We started from an antibody Fv whose two chains both rested against the target, a bacterial C4-type zinc ribbon domain-containing protein. Every structure and binding effect here was computed, and none was measured.

The target sequence was: MHPQLEILLQLQDLKSQRRELAEGTDESRVEVQEFHIDLQRALAELDQKIQEIEAELPENLRRRYQQIEGRGRAVVPVINGTCYGCFMSIPTAVVHEIQRNDAIRSCDHCGRILYGVG

The starting design was: VH: EVQLVESGGGLVQPGGSLRLSCAASGFTISKVFMNWVRQAPGKGLEWVGEILNNYPKYTTHYAESVKGRFTISRDDSKNSLYLQMNSLKTEDTAVYYCARQEPHVPDPGEEEDYDSPWGQGTTVTVSS VL: DIVMTQTPLSLSVTPGQPASISCKSSQSLLLFENVTELNWVLQKPGQSPQRLIYELSKRDSGVPDRFSGSGSGTDFTLKISRVEAEDVGVYYCMQTFSYLTFGQGTKLEIK

This is the structural model for those sequences.
Amino acid sequence: MHPQLEILLQLQDLKSQRRELAEGTDESRVEVQEFHIDLQRALAELDQKIQEIEAELPENLRRRYQQIEGRGRAVVPVINGTCYGCFMSIPTAVVHEIQRNDAIRSCDHCGRILYGVG
Amino acid sequence: EVQLVESGGGLVQPGGSLRLSCAASGFTISKVFMNWVRQAPGKGLEWVGEILNNYPKYTTHYAESVKGRFTISRDDSKNSLYLQMNSLKTEDTAVYYCARQEPHVPDPGEEEDYDSPWGQGTTVTVSS
Amino acid sequence: DIVMTQTPLSLSVTPGQPASISCKSSQSLLLFENVTELNWVLQKPGQSPQRLIYELSKRDSGVPDRFSGSGSGTDFTLKISRVEAEDVGVYYCMQTFSYLTFGQGTKLEIK
């Protein structure tokens, strides 16, 4: 897998984990002081990892990821010739290129960054 | 229908200040980068600056000609963009446009028109 | 900063004839294997600017297919296969690779 594509997937995974952890907390859990402290430490650890991973990306790629991320997941798989970000069909020749995972490619419809599975 | 409406332009003396506003409708500015662009009378288009959508930081960048004098801000809850202009100079005389920056068509289920609209502009005149 | 250079700065065309506008960037605008951050903007007389082409060759909604964009990493071309009276205005190339910068503009007029 292209090194920058791998970094983007790691970044997205960490940001998803951070979001789920922050949103999964409710007010009943805040009543437990020990749980609150552990949650804040976990969030801080995720924020540190995210910052480290972001620093590995070239500025232009980081900006593009952030621009797409504003609309949802920025890096999505192609499954059965379909972009799993916008669910539009991708030409067969382009699907073959994406499946190699040796370069960074975007969906011609939605602009999301694509990777191949399997 | 996607629309951008600039306001707040006017006549001001050198050294003065103005605050421009840009009201967006038909799309959600929280999903996109936003830009200010200006056009001096009889001249071409000149980029003024950008503001990203990375709440709460909202990273900004500016053209060298306005850095330190202009400040871009956004209020995503009001779907609005702002340009604070301080220490105005005669060379700042221009029509000021707001514009969104996005690379592509809408996702399925989005009703936004994905033409990349520019507003109609608001005129700033800096003269003594 | 990325400098965009347009030629010609003025173009006079007989209706129904083709037109071609060149744009050159001071550095490559290629972001990915398939993304070139080059756009074309038209400002018709008395109107706000409107984008025609994004990502090198993709037409915005409502843009006629007589407009086509092409090029490489630093050399770009906008072609109008048959110029119509409504096409008059100033055409700008605009890069979005690193912030925004514009070419000087090309004024298209009808002979």

Binder residues carry H: or L: for the heavy or light chain and are numbered sequentially along each; target residues have no prefix.

The Fv sat across an arginine-rich helical stretch. H:Glu50 formed a salt bridge with Arg63, while L:Glu37 and L:Glu55 paired with Arg64. H:Phe33 and H:Pro103 lay against Gln67, and the backbone of H:Val105 hydrogen-bonded to Arg71. Alongside, CDR-L1 reached the target loop from Ala103 to Ser106. This design was our first baseline.

Bearing L:E33T, the binder was predicted to bind far less strongly. L:Glu33 had leaned on Ala103 and Arg105 and shared a backbone hydrogen bond with Ile104; with threonine, no reliable binding pose emerged. A short, beta-branched residue may have suited that backbone pairing poorly.

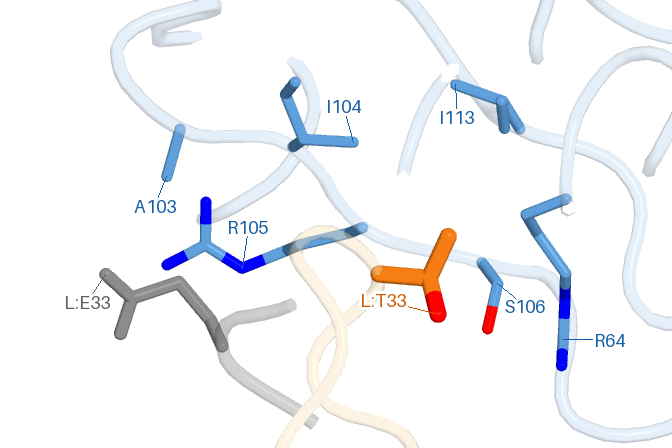
L:E33T is laid onto the earlier pose near Ala103, Ile104 and Arg105, with the old side chain gray, the new one orange and target residues blue. Only one of the repeated predictions is pictured each time, with dashes for its possible hydrogen bonds; a bond that most other predictions lack is treated as absent in the text.

The computed effect of L:E33M/L:N34L/L:Y99F on binding was strongly unfavorable. L:Glu33 and L:Asn34 had hydrogen-bonded to the backbone at Ile104 and Ser106, while L:Tyr99 only grazed the target. The variant could not be placed with confidence, perhaps because two hydrophobic residues now faced a polar loop edge.

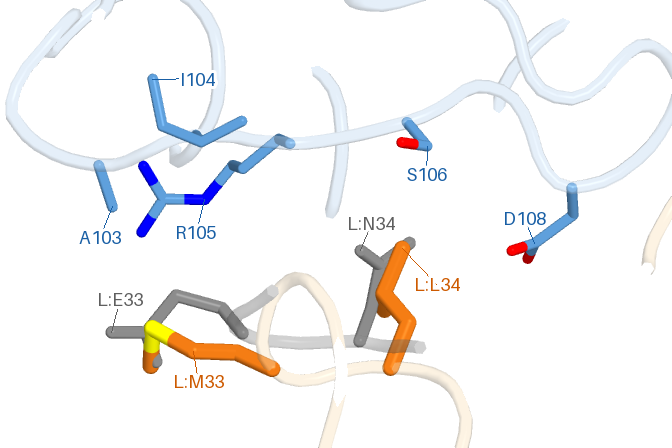
L:E33M and L:N34L are shown beside Ile104, Arg105, Ser106 and Asp108.

The L:F32L mutation enhanced predicted affinity and became the baseline. The phenylalanine had touched Leu61, Arg64, Ile104, Ser106 and Ile113. Leucine kept only Ile104 and Ser106, and H:Pro103 drew away from Arg64. A smaller hydrophobic residue apparently served this patch, though the contacts did not explain the gain.

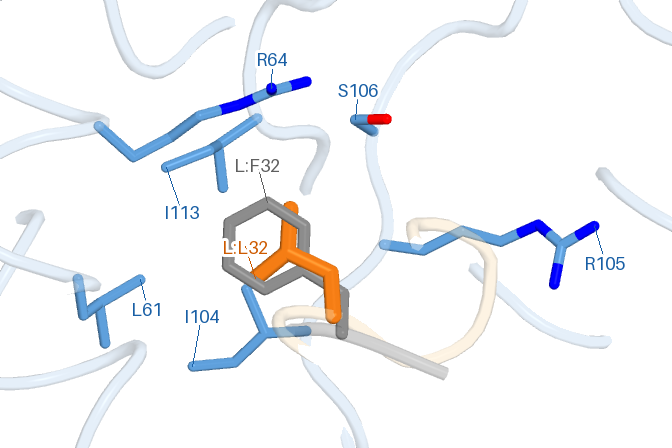
L:F32L is shown among Leu61, Arg64, Ile104, Ser106 and Ile113.

Under L:L31I, the modelled interface became weaker. Isoleucine met Asn60 and Arg64 just as leucine had. Nearby, L:Asn34 gained a hydrogen bond to Ser106 and L:Val35 reached Arg64, while L:Tyr99 left Arg63. Branching closer to the backbone may have nudged the loop, but no clear cause stood out.

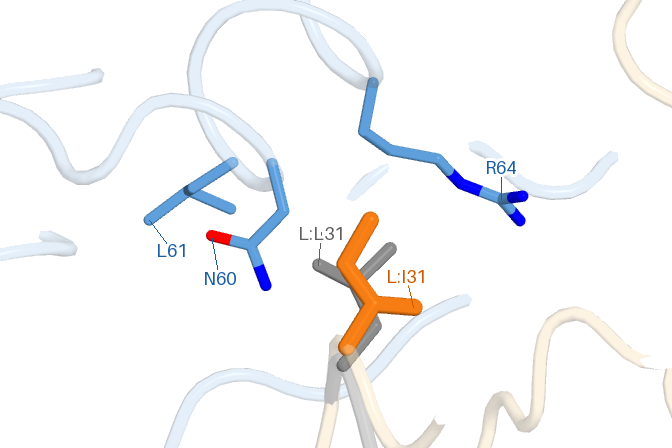
L:L31I is shown with Asn60, Leu61 and Arg64.

Predicted affinity for H:D107G/L:N34D/L:F97E went down sharply. In the baseline, H:Asp107 brushed Arg71, L:Phe97 rested on Asn60, and L:Asn34 hydrogen-bonded to Asp108 and the Ser106 backbone. The variant had no dependable pose. An aspartate at L:34 would lose the amide donor and could repel Asp108, although the other mutations might have contributed.

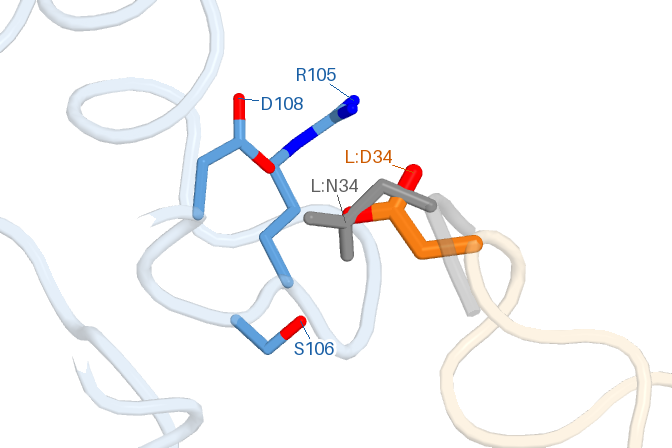
L:N34D is shown with Arg105, Ser106 and Asp108.

With H:Q101L/L:L32P/L:E33I, the binder was expected to hold the target far more weakly. H:Gln101 had been peripheral, but L:Leu32 had rested against Ile104 and Ser106, and L:Glu33 had combined its backbone bond with a salt bridge to Arg105. No convincing complex remained. Proline followed by a beta-branched residue could have distorted CDR-L1.

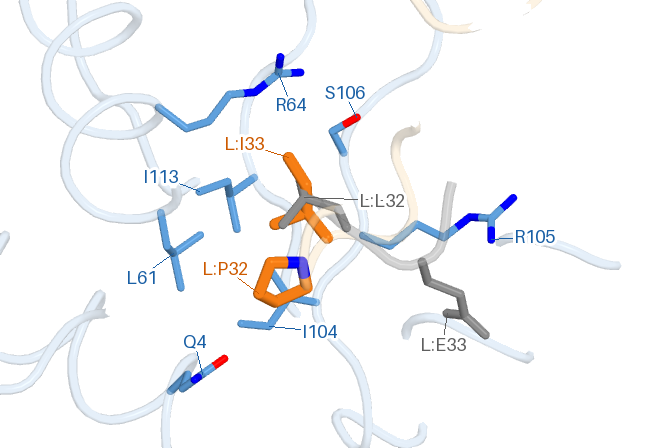
L:L32P and L:E33I are laid onto the earlier pose near Ile104, Arg105 and Ser106.

For H:E50M, the predicted effect on binding was highly unfavorable. Methionine offered similar length but no charge to pair with Arg63, and the binder's placement became uncertain. Because this mutation came alone, it suggested that the salt bridge was an anchor.

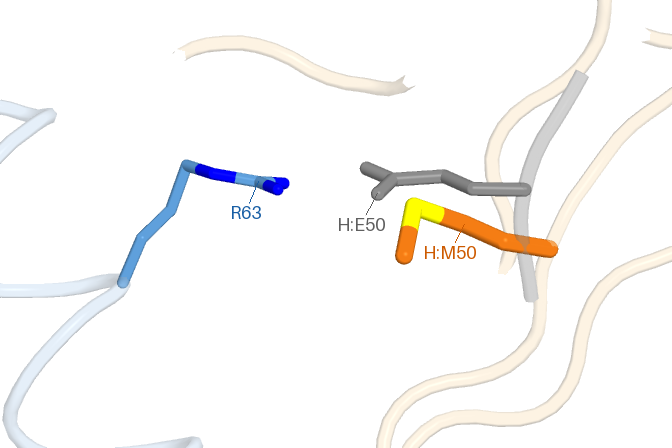
H:E50M is shown beside Arg63.

Together, H:L52E/H:P106K/L:L32F greatly enhanced predicted affinity, and all three were carried into the new baseline. H:Leu52 had hardly reached the target, whereas glutamate formed a salt bridge with Arg62, despite lying near Glu59. H:Pro106 had skimmed Arg71 and His109; lysine made a backbone-to-backbone hydrogen bond with Cys110, plausibly because it has the amide hydrogen that proline lacks.

The restored L:Phe32 regained its broad contacts, and H:Asn53 hydrogen-bonded to Gln66, while the salt bridges from L:Glu55 to Arg64 and L:Lys58 to Asp108 disappeared. Since leucine had beaten phenylalanine when tested alone, the heavy-chain pair seemed the likelier source of the gain, but neither was isolated.

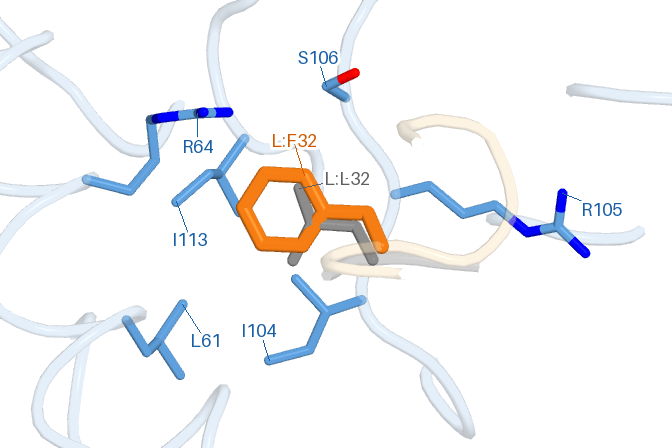
L:L32F is shown among Leu61, Arg64, Ile104, Ser106 and Ile113.

Under H:K106F/L:F97T/L:Y99K, the computed interface weakened. H:Phe106 kept the backbone bond to Cys110, so that bond did not require lysine. L:Thr97 traded the ring's contact with Asn60 for a backbone hydrogen bond to Arg63. L:Tyr99 had hydrogen-bonded to Glu59 and lain against Arg63, but lysine found no lasting partner. Losing two light-chain aromatics, and adding positive charge near arginine, may have been costly.

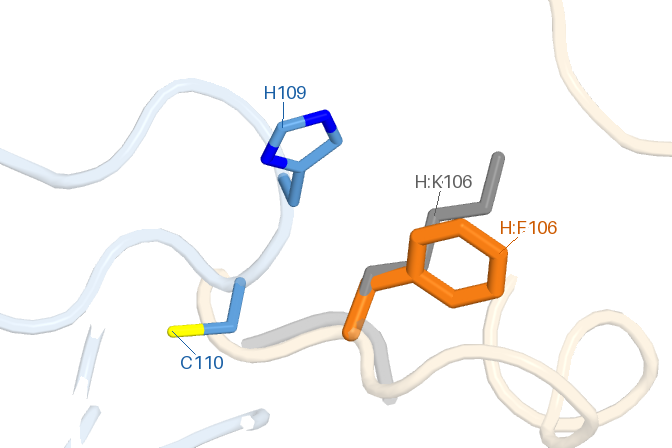
H:K106F is shown with His109 and Cys110.

Predicted affinity for H:Q101F/H:D115N/L:L100P went up, making this design the baseline. H:Phe101 only grazed Gln67, as glutamine had; H:115 made no steady contact either way; and L:Pro100 newly brushed Arg63. Meanwhile, H:Glu102 settled against Gln67 and H:Pro103 against Arg64 and Gln67, as H:His104 and H:Asn54 gave up contacts. The benefit may have been indirect, through the shape of CDR-H3.

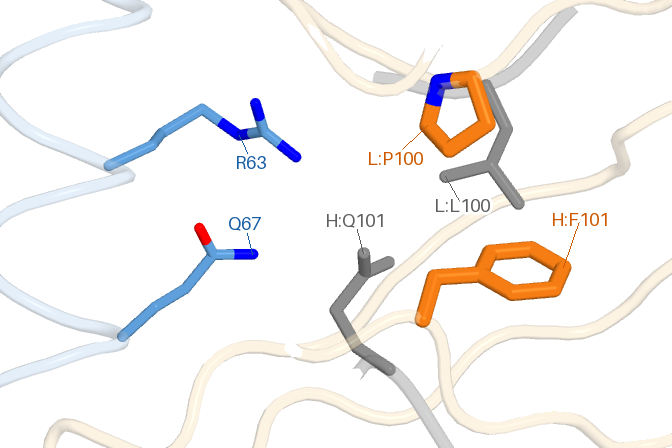
H:Q101F and L:L100P are shown with Arg63 and Gln67.

Bearing H:E50Q/H:D107L/L:V35L, the binder was predicted to bind less strongly. H:Gln50 reduced the Arg63 salt bridge to a hydrogen bond. H:Leu107 lay against Arg71, where aspartate had paired with Arg112, and L:35 stayed marginal. New packing elsewhere apparently did not repay the loss of those charge pairs.

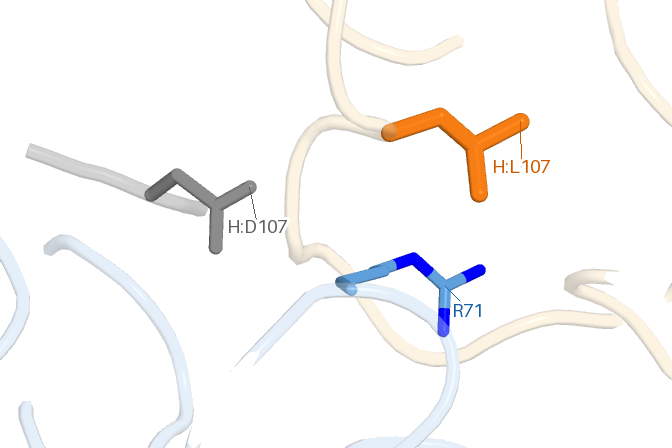
H:D107L is shown near Arg71, with the old binder laid onto the new pose.

The modelled effect of H:E102D/L:F32P/L:E33I on binding was unfavorable. H:Asp102 exchanged contact with Gln67 for a salt bridge to Arg71. L:Pro32 kept only Leu61, and L:Ile33 took over part of the ring's patch but lacked the backbone bond to Ile104. Hydrogen bonds from H:Lys106 to Cys110 and Arg112, and from L:Asn34 to Ser106, also went. This time the proline and isoleucine pair allowed a pose, but its packing seemed a poor substitute for those bonds.

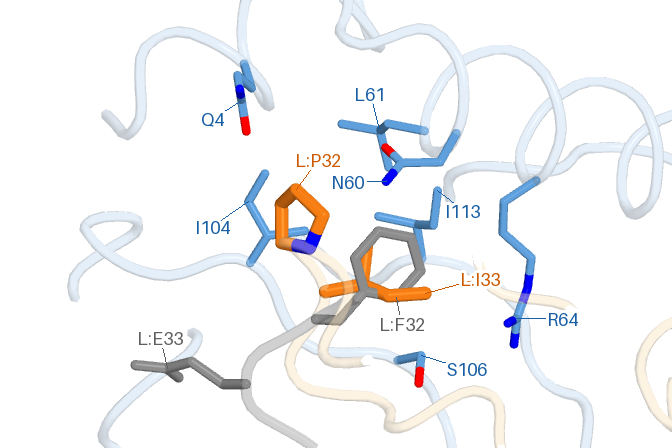
L:F32P and L:E33I are shown near Leu61, Arg64, Ile104 and Ile113, with the old binder laid onto the new pose.

The H:P103N mutation was roughly neutral for predicted affinity, and the baseline stayed. Proline's packing against Arg64 and Gln67 gave way to a backbone hydrogen bond with Arg71. H:Lys106 lost its bond to Cys110, while H:Val105 moved against that cysteine. The gains and losses may have cancelled.

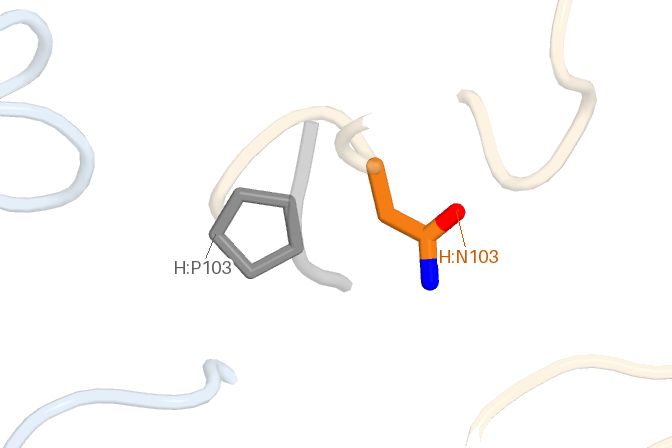
H:P103N is shown with the old binder laid onto the new pose and no target residue near enough to draw.

Under H:F101L/H:P103Y/L:S98W, the predicted interface became weaker. H:Leu101 lost the light touch on Gln67. H:Tyr103 left Arg64 and Gln67 to hydrogen-bond with the backbone of Cys110 and Gly111, and L:Trp98 covered Glu59 and Asn60, where serine had made little contact. Elsewhere, H:Glu102 gained a salt bridge to Arg63, but H:Lys106 lost its bond to Arg112, and light-chain packing against Arg105 and Arg64 diminished. The bulkier residues may have made their contacts at the expense of better ones.

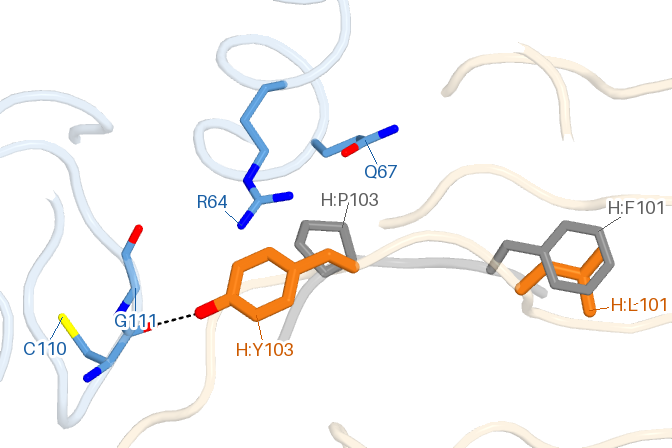
H:P103Y and H:F101L are shown with Arg64, Gln67, Cys110 and Gly111.

The best design overall therefore carried H:L52E/H:Q101F/H:P106K/H:D115N/L:L100P. It had a confidently modelled interface and was predicted to bind far better than the start.

Its sequence was: VH: EVQLVESGGGLVQPGGSLRLSCAASGFTISKVFMNWVRQAPGKGLEWVGEIENNYPKYTTHYAESVKGRFTISRDDSKNSLYLQMNSLKTEDTAVYYCARFEPHVKDPGEEEDYNSPWGQGTTVTVSS VL: DIVMTQTPLSLSVTPGQPASISCKSSQSLLLFENVTELNWVLQKPGQSPQRLIYELSKRDSGVPDRFSGSGSGTDFTLKISRVEAEDVGVYYCMQTFSYPTFGQGTKLEIK

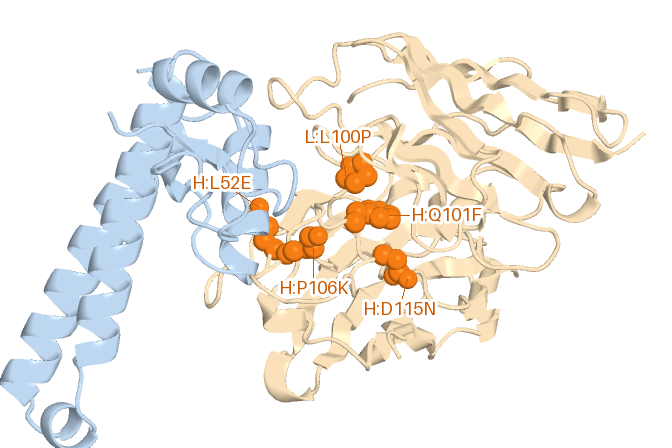
The whole final complex is shown with the target pale blue, the binder pale orange and side chains that differ from the start as orange spheres.

So what did this target want? The predictions favored acidic side chains facing its arginines. The clearest case was H:Glu50 at Arg63, joined in the best design by H:Glu52 at Arg62, H:Asp107 at Arg112, H:Glu110 at Arg71 and L:Glu37 at Arg64. In CDR-L1, they favored leucine at L:31, leucine or phenylalanine at L:32 against Ile104, and polar L:Glu33 and L:Asn34 bonded to the target's loop. On the weaker evidence of combined mutations, they also favored aromatics at L:97 and L:99 and a non-proline residue at H:106 whose backbone could meet Cys110.

The predictions argued against neutralizing the acids that paired with arginines, putting beta-branched residues at L:31 or L:33 or proline at L:32, and adding bulk merely to touch more of the target. What they favored was matched charge around a small hydrophobic patch, with the backbone hydrogen bonds of CDR-L1 kept intact.